# A helical minibinder on the small subunit of exodeoxyribonuclease 7

## The covered surface

The binder covered a mostly helical face of the exodeoxyribonuclease 7 small subunit from Myxococcia, where leucines, valines, alanines and phenylalanines lay among acidic side chains.

Target: MTAPDPALAPATDAAPRFEDLVGELEHIVAQLESGQLPLEKSLEAFERGMGLSKQAAAILDAAELKVEQLAGTATAPRTEPFDPR

Starting binder, 92 residues: SLKKAKKFLKKISKSVKDPKVYIKVLAELLELGLVVLILAAAGKKSKVKKISKKLDKISKKMVKGPSEEDLEEIEEELEEIEELIEEIEEEQ

At the start, binder helix 2 ran along this face, from target L39 and L43, past L25, V29 and F46, to A57 and L60. Binder helix 3 reached target F46, E47, M50, D61 and E64. Each variant carried one binder mutation and was compared with the reference, the best design up to that point. All structures and outcomes described here were computed by a prediction model, and real binding may differ.

## Helix 2 facing target L25 and S53

L34→I gave a predicted gain over the starting design. The leucine had rested against target V22, L25 and E26, and the isoleucine kept L25 and E26 while leaving V22. Elsewhere, binder L37 picked up target F18 and binder L26 lost target L43. Isoleucine is as hydrophobic as leucine but branches closer to the backbone, which may have let the helix settle differently. This variant became the reference.

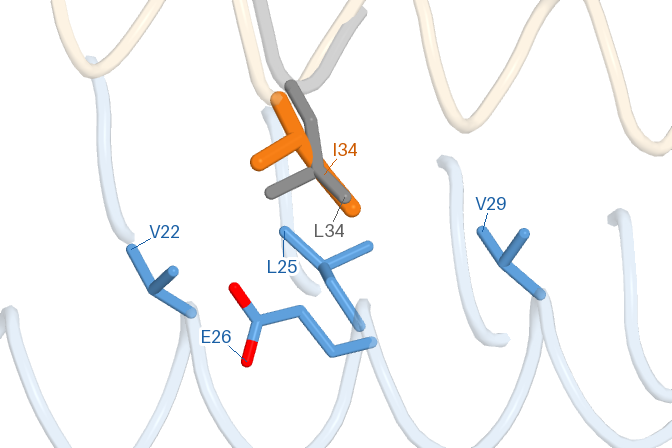
Binder L34→I beside target V22, L25, E26 and V29, with the old side chain in gray, the new one in orange and target residues in blue. Throughout, dashed lines are the polar contacts of just the one model drawn; a bond that most other predictions lack is treated as absent in the text.

With I34→Y, predicted affinity fell sharply. Where isoleucine had fitted against target L25 and E26, the tyrosine variant could not be placed reliably on the target, leaving no new contacts to interpret. A rigid ring with a hydroxyl at its tip was probably too much for the available space.

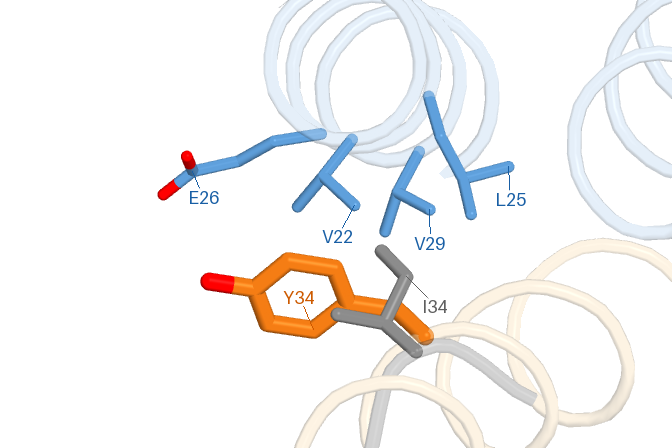
Binder I34→Y with target V22, L25, E26 and V29.

L37→I came out far behind in the prediction. Binder L37 had spanned target F18, S53, A56 and A57, and isoleucine held all of these except A57. Small target side chains like these leave a hollow for a binder residue to fill, and the earlier branch may have filled it less well. The change in contacts was modest for so large a loss, and it showed that the two isomers could not be swapped freely.

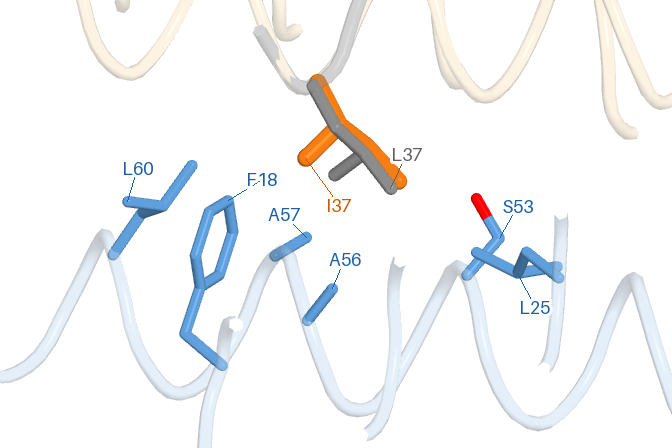
Binder L37→I among target F18, L25, S53, A56, A57 and L60.

A large predicted loss also followed L37→T. The leucine's fit against target F18, S53, A56 and A57 gave way to a complex with no dependable arrangement. Threonine branches early like isoleucine, but is shorter and carries a hydroxyl, so it plausibly offered too little reach and too little nonpolar surface.

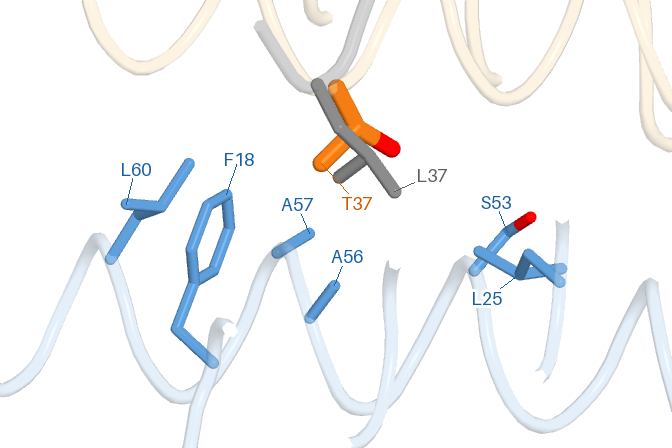
Binder L37→T with target F18, L25, S53, A56, A57 and L60.

## Helix 2 across the target face

E31→L made a poorer predicted binder. The glutamate had lain against target V29, close to the like charge of target E33. Leucine removed that charge pairing but only grazed V29. Any relief from repulsion was apparently outweighed, perhaps because a polar side chain suited this position at the margin of the hydrophobic patch.

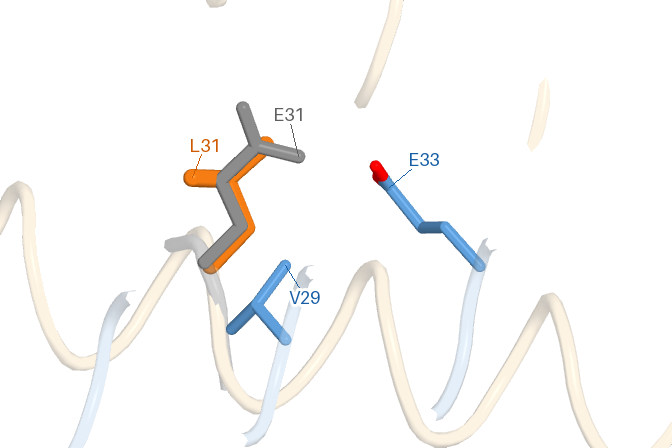
Binder E31→L next to target V29 and E33.

Predicted affinity dropped steeply with L37→E. No trustworthy pose emerged to replace the one in which leucine met target F18, S53, A56 and A57. Burying a carboxylate costs it its surrounding water, and none of those residues offered a positive charge in return, which could explain the loss.

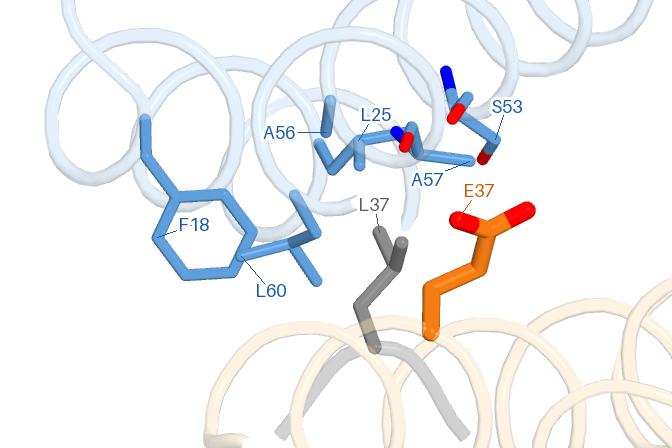
Binder L37→E, with the variant laid onto the earlier design's pose, near target F18, L25, S53, A56, A57 and L60.

I34→N was a much poorer predicted binder than the reference. Asparagine still touched target L25 but lost the contact isoleucine had made with E26. Its amide is polar and a poor partner for a leucine side chain. Together with the tyrosine result, this suggested that the site needed hydrophobic character as well as modest size.

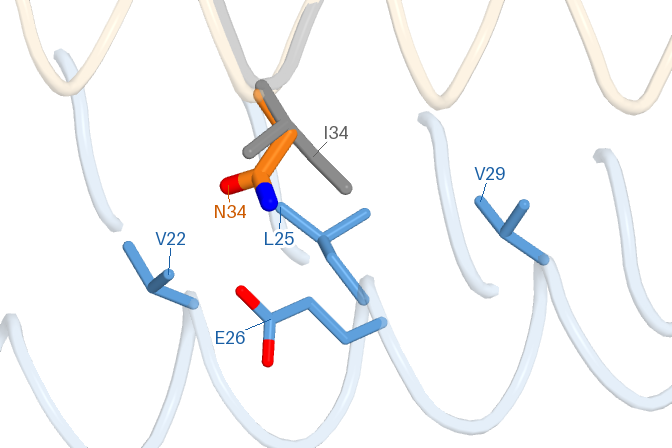
Binder I34→N beside target V22, L25, E26 and V29.

For I23→W, the prediction was a heavy loss. Binder I23 had nestled among target L32, L39 and S42, whereas the tryptophan variant had no convincing placement. The indole is largely hydrophobic too, so its bulk and flat shape were the likelier problem. No other replacement was tried here.

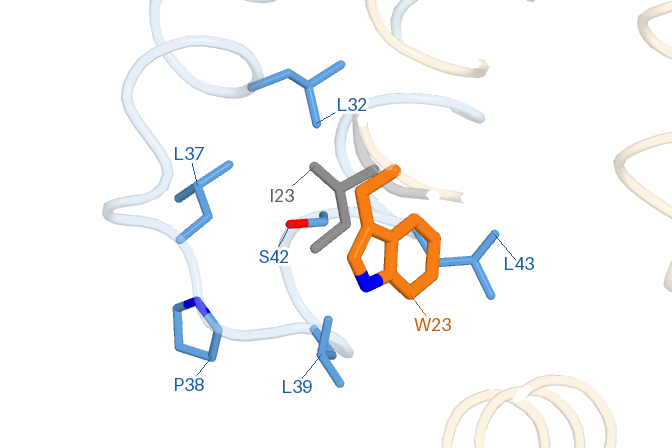
Binder I23→W with target L32, L37, P38, L39, S42 and L43.

L37→W finished well behind the reference in the prediction. Leucine's contacts with target F18, S53, A56 and A57 had no clear counterpart, because the modelled complex became uncertain. Tryptophan probably overfilled the hollow. With an isomer, a small polar residue, an acid and a large aromatic all disfavored, the site appeared to select for leucine's shape as well as its nonpolar chemistry.

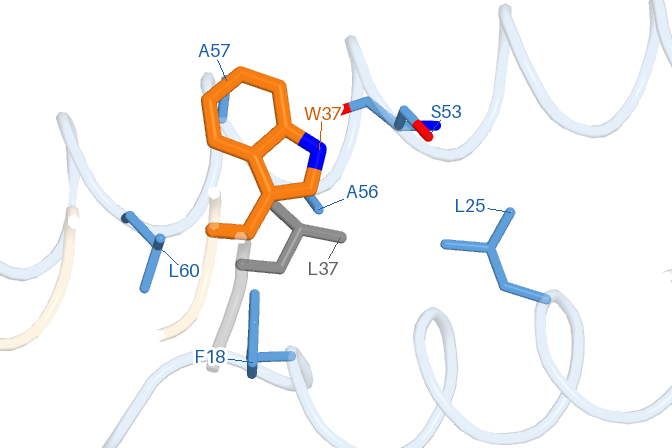
Binder L37→W among target F18, L25, S53, A56, A57 and L60.

L30→R brought a large fall in predicted affinity. Binder L30 had sat in the middle of the interface, against target L25, I28, V29, F46 and G49, and with arginine the model could not settle on a binding position. Glycine's lack of a side chain lets a neighboring helix approach closely. A long, charged residue would likely find neither room nor water in such a spot, even on an acidic target.

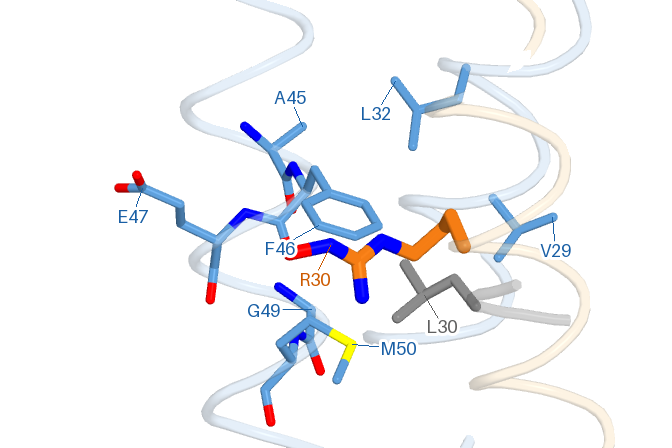
Binder L30→R with target V29, L32, A45, F46, E47, G49 and M50.

The prediction put I34→F far behind. Isoleucine's packing against target L25 and E26 was again replaced by an unreliable pose. Phenylalanine lacks tyrosine's hydroxyl, so the shared outcome pointed to the ring itself as the likely obstacle. Only the medium-sized aliphatic residues had suited this position.

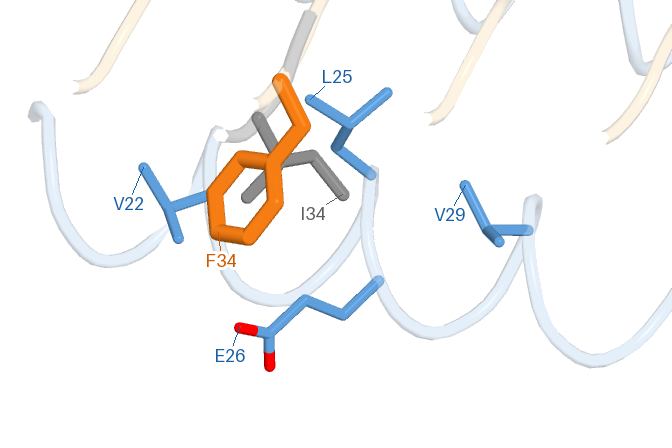
Binder I34→F beside target V22, L25, E26 and V29.

E31→V resulted in a predicted loss. Valine preserved the glutamate's contact with target V29 and removed the negative charge near target E33, so the contacts did not explain the outcome. Both hydrophobic replacements had now fallen behind, consistent with a preference for polarity here. A like-charge pair in a structure was evidently not enough to mark a position as improvable.

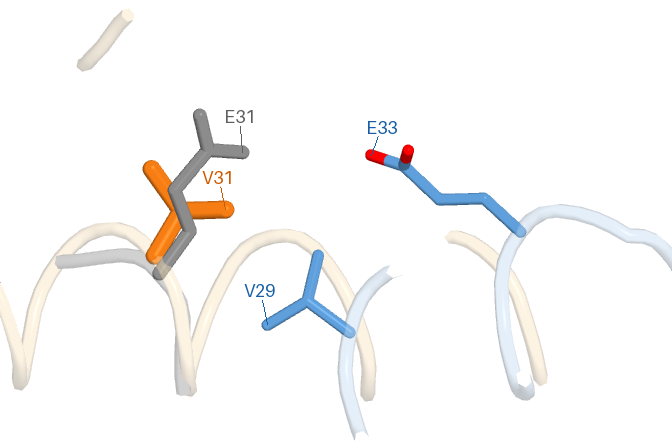
Binder E31→V next to target V29 and E33.

## Helix 1 near target E40

Predicted affinity rose with L9→R. Binder L9 had made no consistent contact with the target, and arginine only brushed target L39 and E40. Meanwhile, binder K45 stopped packing against target E64, though their salt bridge remained, and binder V63 lost target E47. A positive charge near an acidic surface may have helped, but no new salt bridge appeared and the contacts alone did not account for the gain. The mutation was carried forward, making L9→R/L34→I the reference.

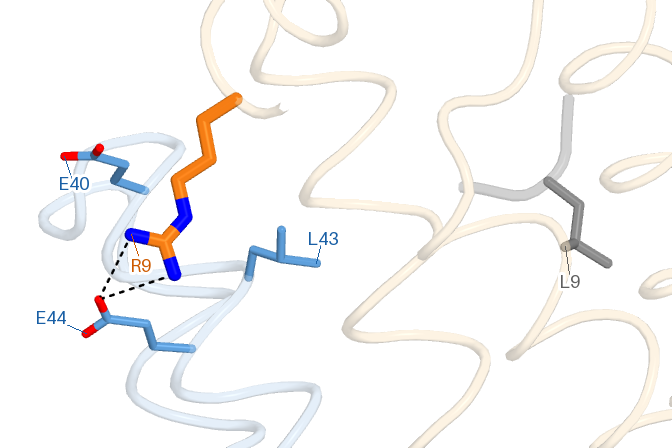
Binder L9→R, with the old binder laid onto the new pose, near target E40, L43 and E44.

## Helix 3 and the edges of the interface

K45→R left predicted affinity essentially unchanged. Lysine had formed salt bridges with target D61 and E64. Arginine kept both, packed against D61 and gave a hydrogen bond to the backbone of target L60, while binder V63 gained target M50. The charge pairing common to both residues may have been what counted, with the extra contacts adding little. The reference kept its lysine.

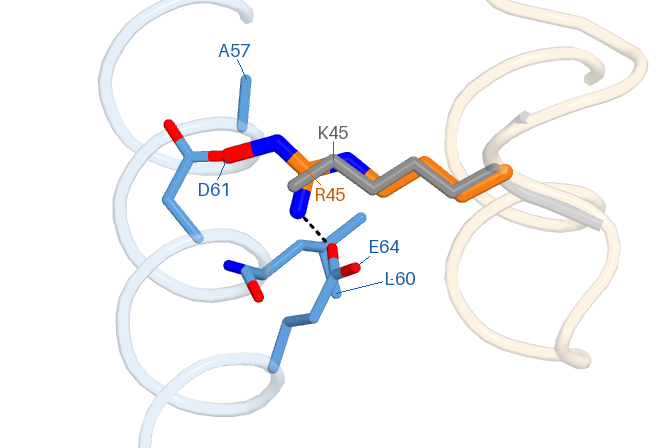
Binder K45→R with target A57, L60, D61 and E64.

V63→L came out level with the reference in the prediction. Valine had touched target F46, and the longer leucine reached target M50 as well. This position seemed more forgiving of shape than 34 or 37, but the added hydrophobic contact brought no clear benefit, and valine was retained.

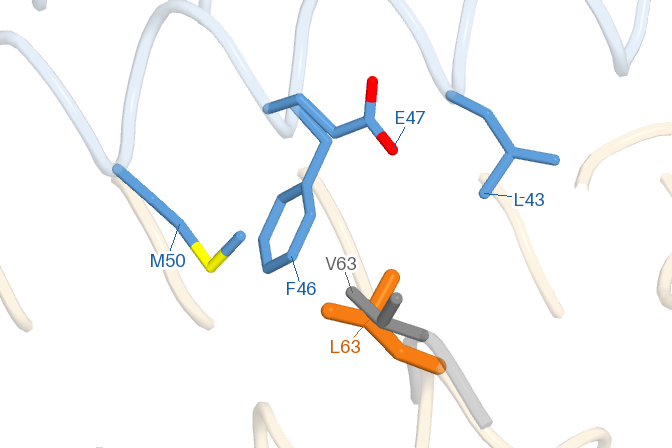
Binder V63→L beside target L43, F46, E47 and M50.

I38→K produced no appreciable predicted gain or loss. Isoleucine had only skimmed target F18, whereas lysine formed a salt bridge with target E26, and binder V63 again picked up target M50. An exposed ion pair competes with water and restrains a flexible side chain, so its net worth may have been small. The mutation was not carried forward.

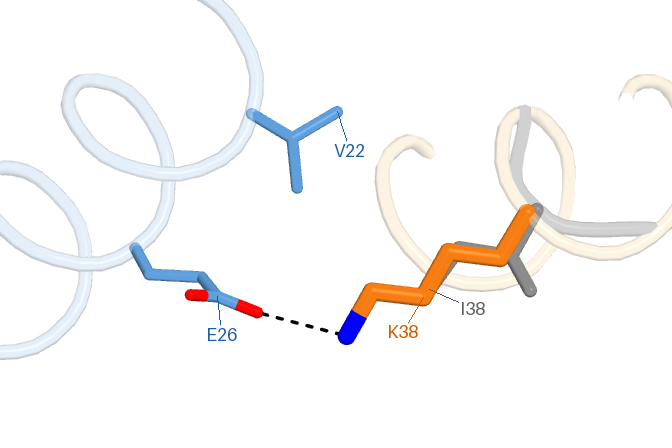
Binder I38→K near target V22 and E26.

## The whole interface

The best design was L9→R/L34→I. It had a confidently modelled interface and was a far better predicted binder than the starting design.

Final binder: SLKKAKKFRKKISKSVKDPKVYIKVLAELLELGIVVLILAAAGKKSKVKKISKKLDKISKKMVKGPSEEDLEEIEEELEEIEELIEEIEEEQ

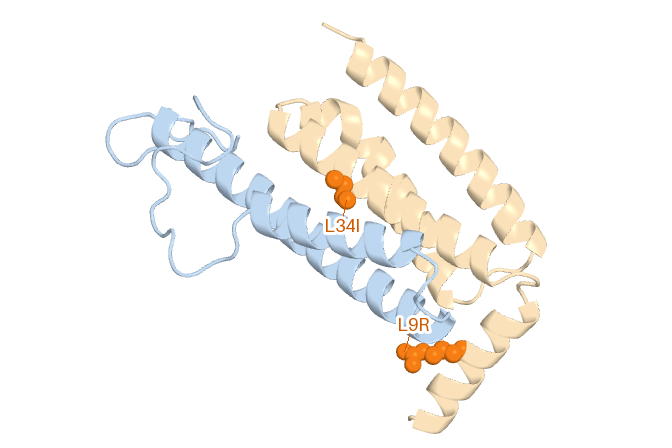
The whole final complex, with the target in pale blue, the binder in pale orange and the side chains that differ from the start as orange spheres.

The predictions favored a row of medium-sized aliphatic side chains on binder helix 2: I23 against target L32, L39 and S42; L30 against target V29, F46 and G49; I34 against target L25 and E26; and L37 against target F18, S53, A56 and A57. Isoleucine was preferred at 34 and leucine at 37. Around this row, binder L26, L29, S59 and V63 gathered on target F46, binder I12 and Y22 covered target L39, binder A27 met target L32, and binder A41 met target F18 and L60. Of these supporting positions only 63 was varied, and it accepted valine or leucine.

At the edges, the predictions favored arginine over leucine at binder position 9 and glutamate over leucine or valine at 31. Either lysine or arginine served at 45, opposite target D61 and E64. Extra peripheral contacts, even the salt bridge from 38, did not raise predicted affinity. The changes to avoid were those in the central row, where every aromatic, polar or charged replacement tried gave a large predicted loss, as did the switch from leucine to isoleucine at 37.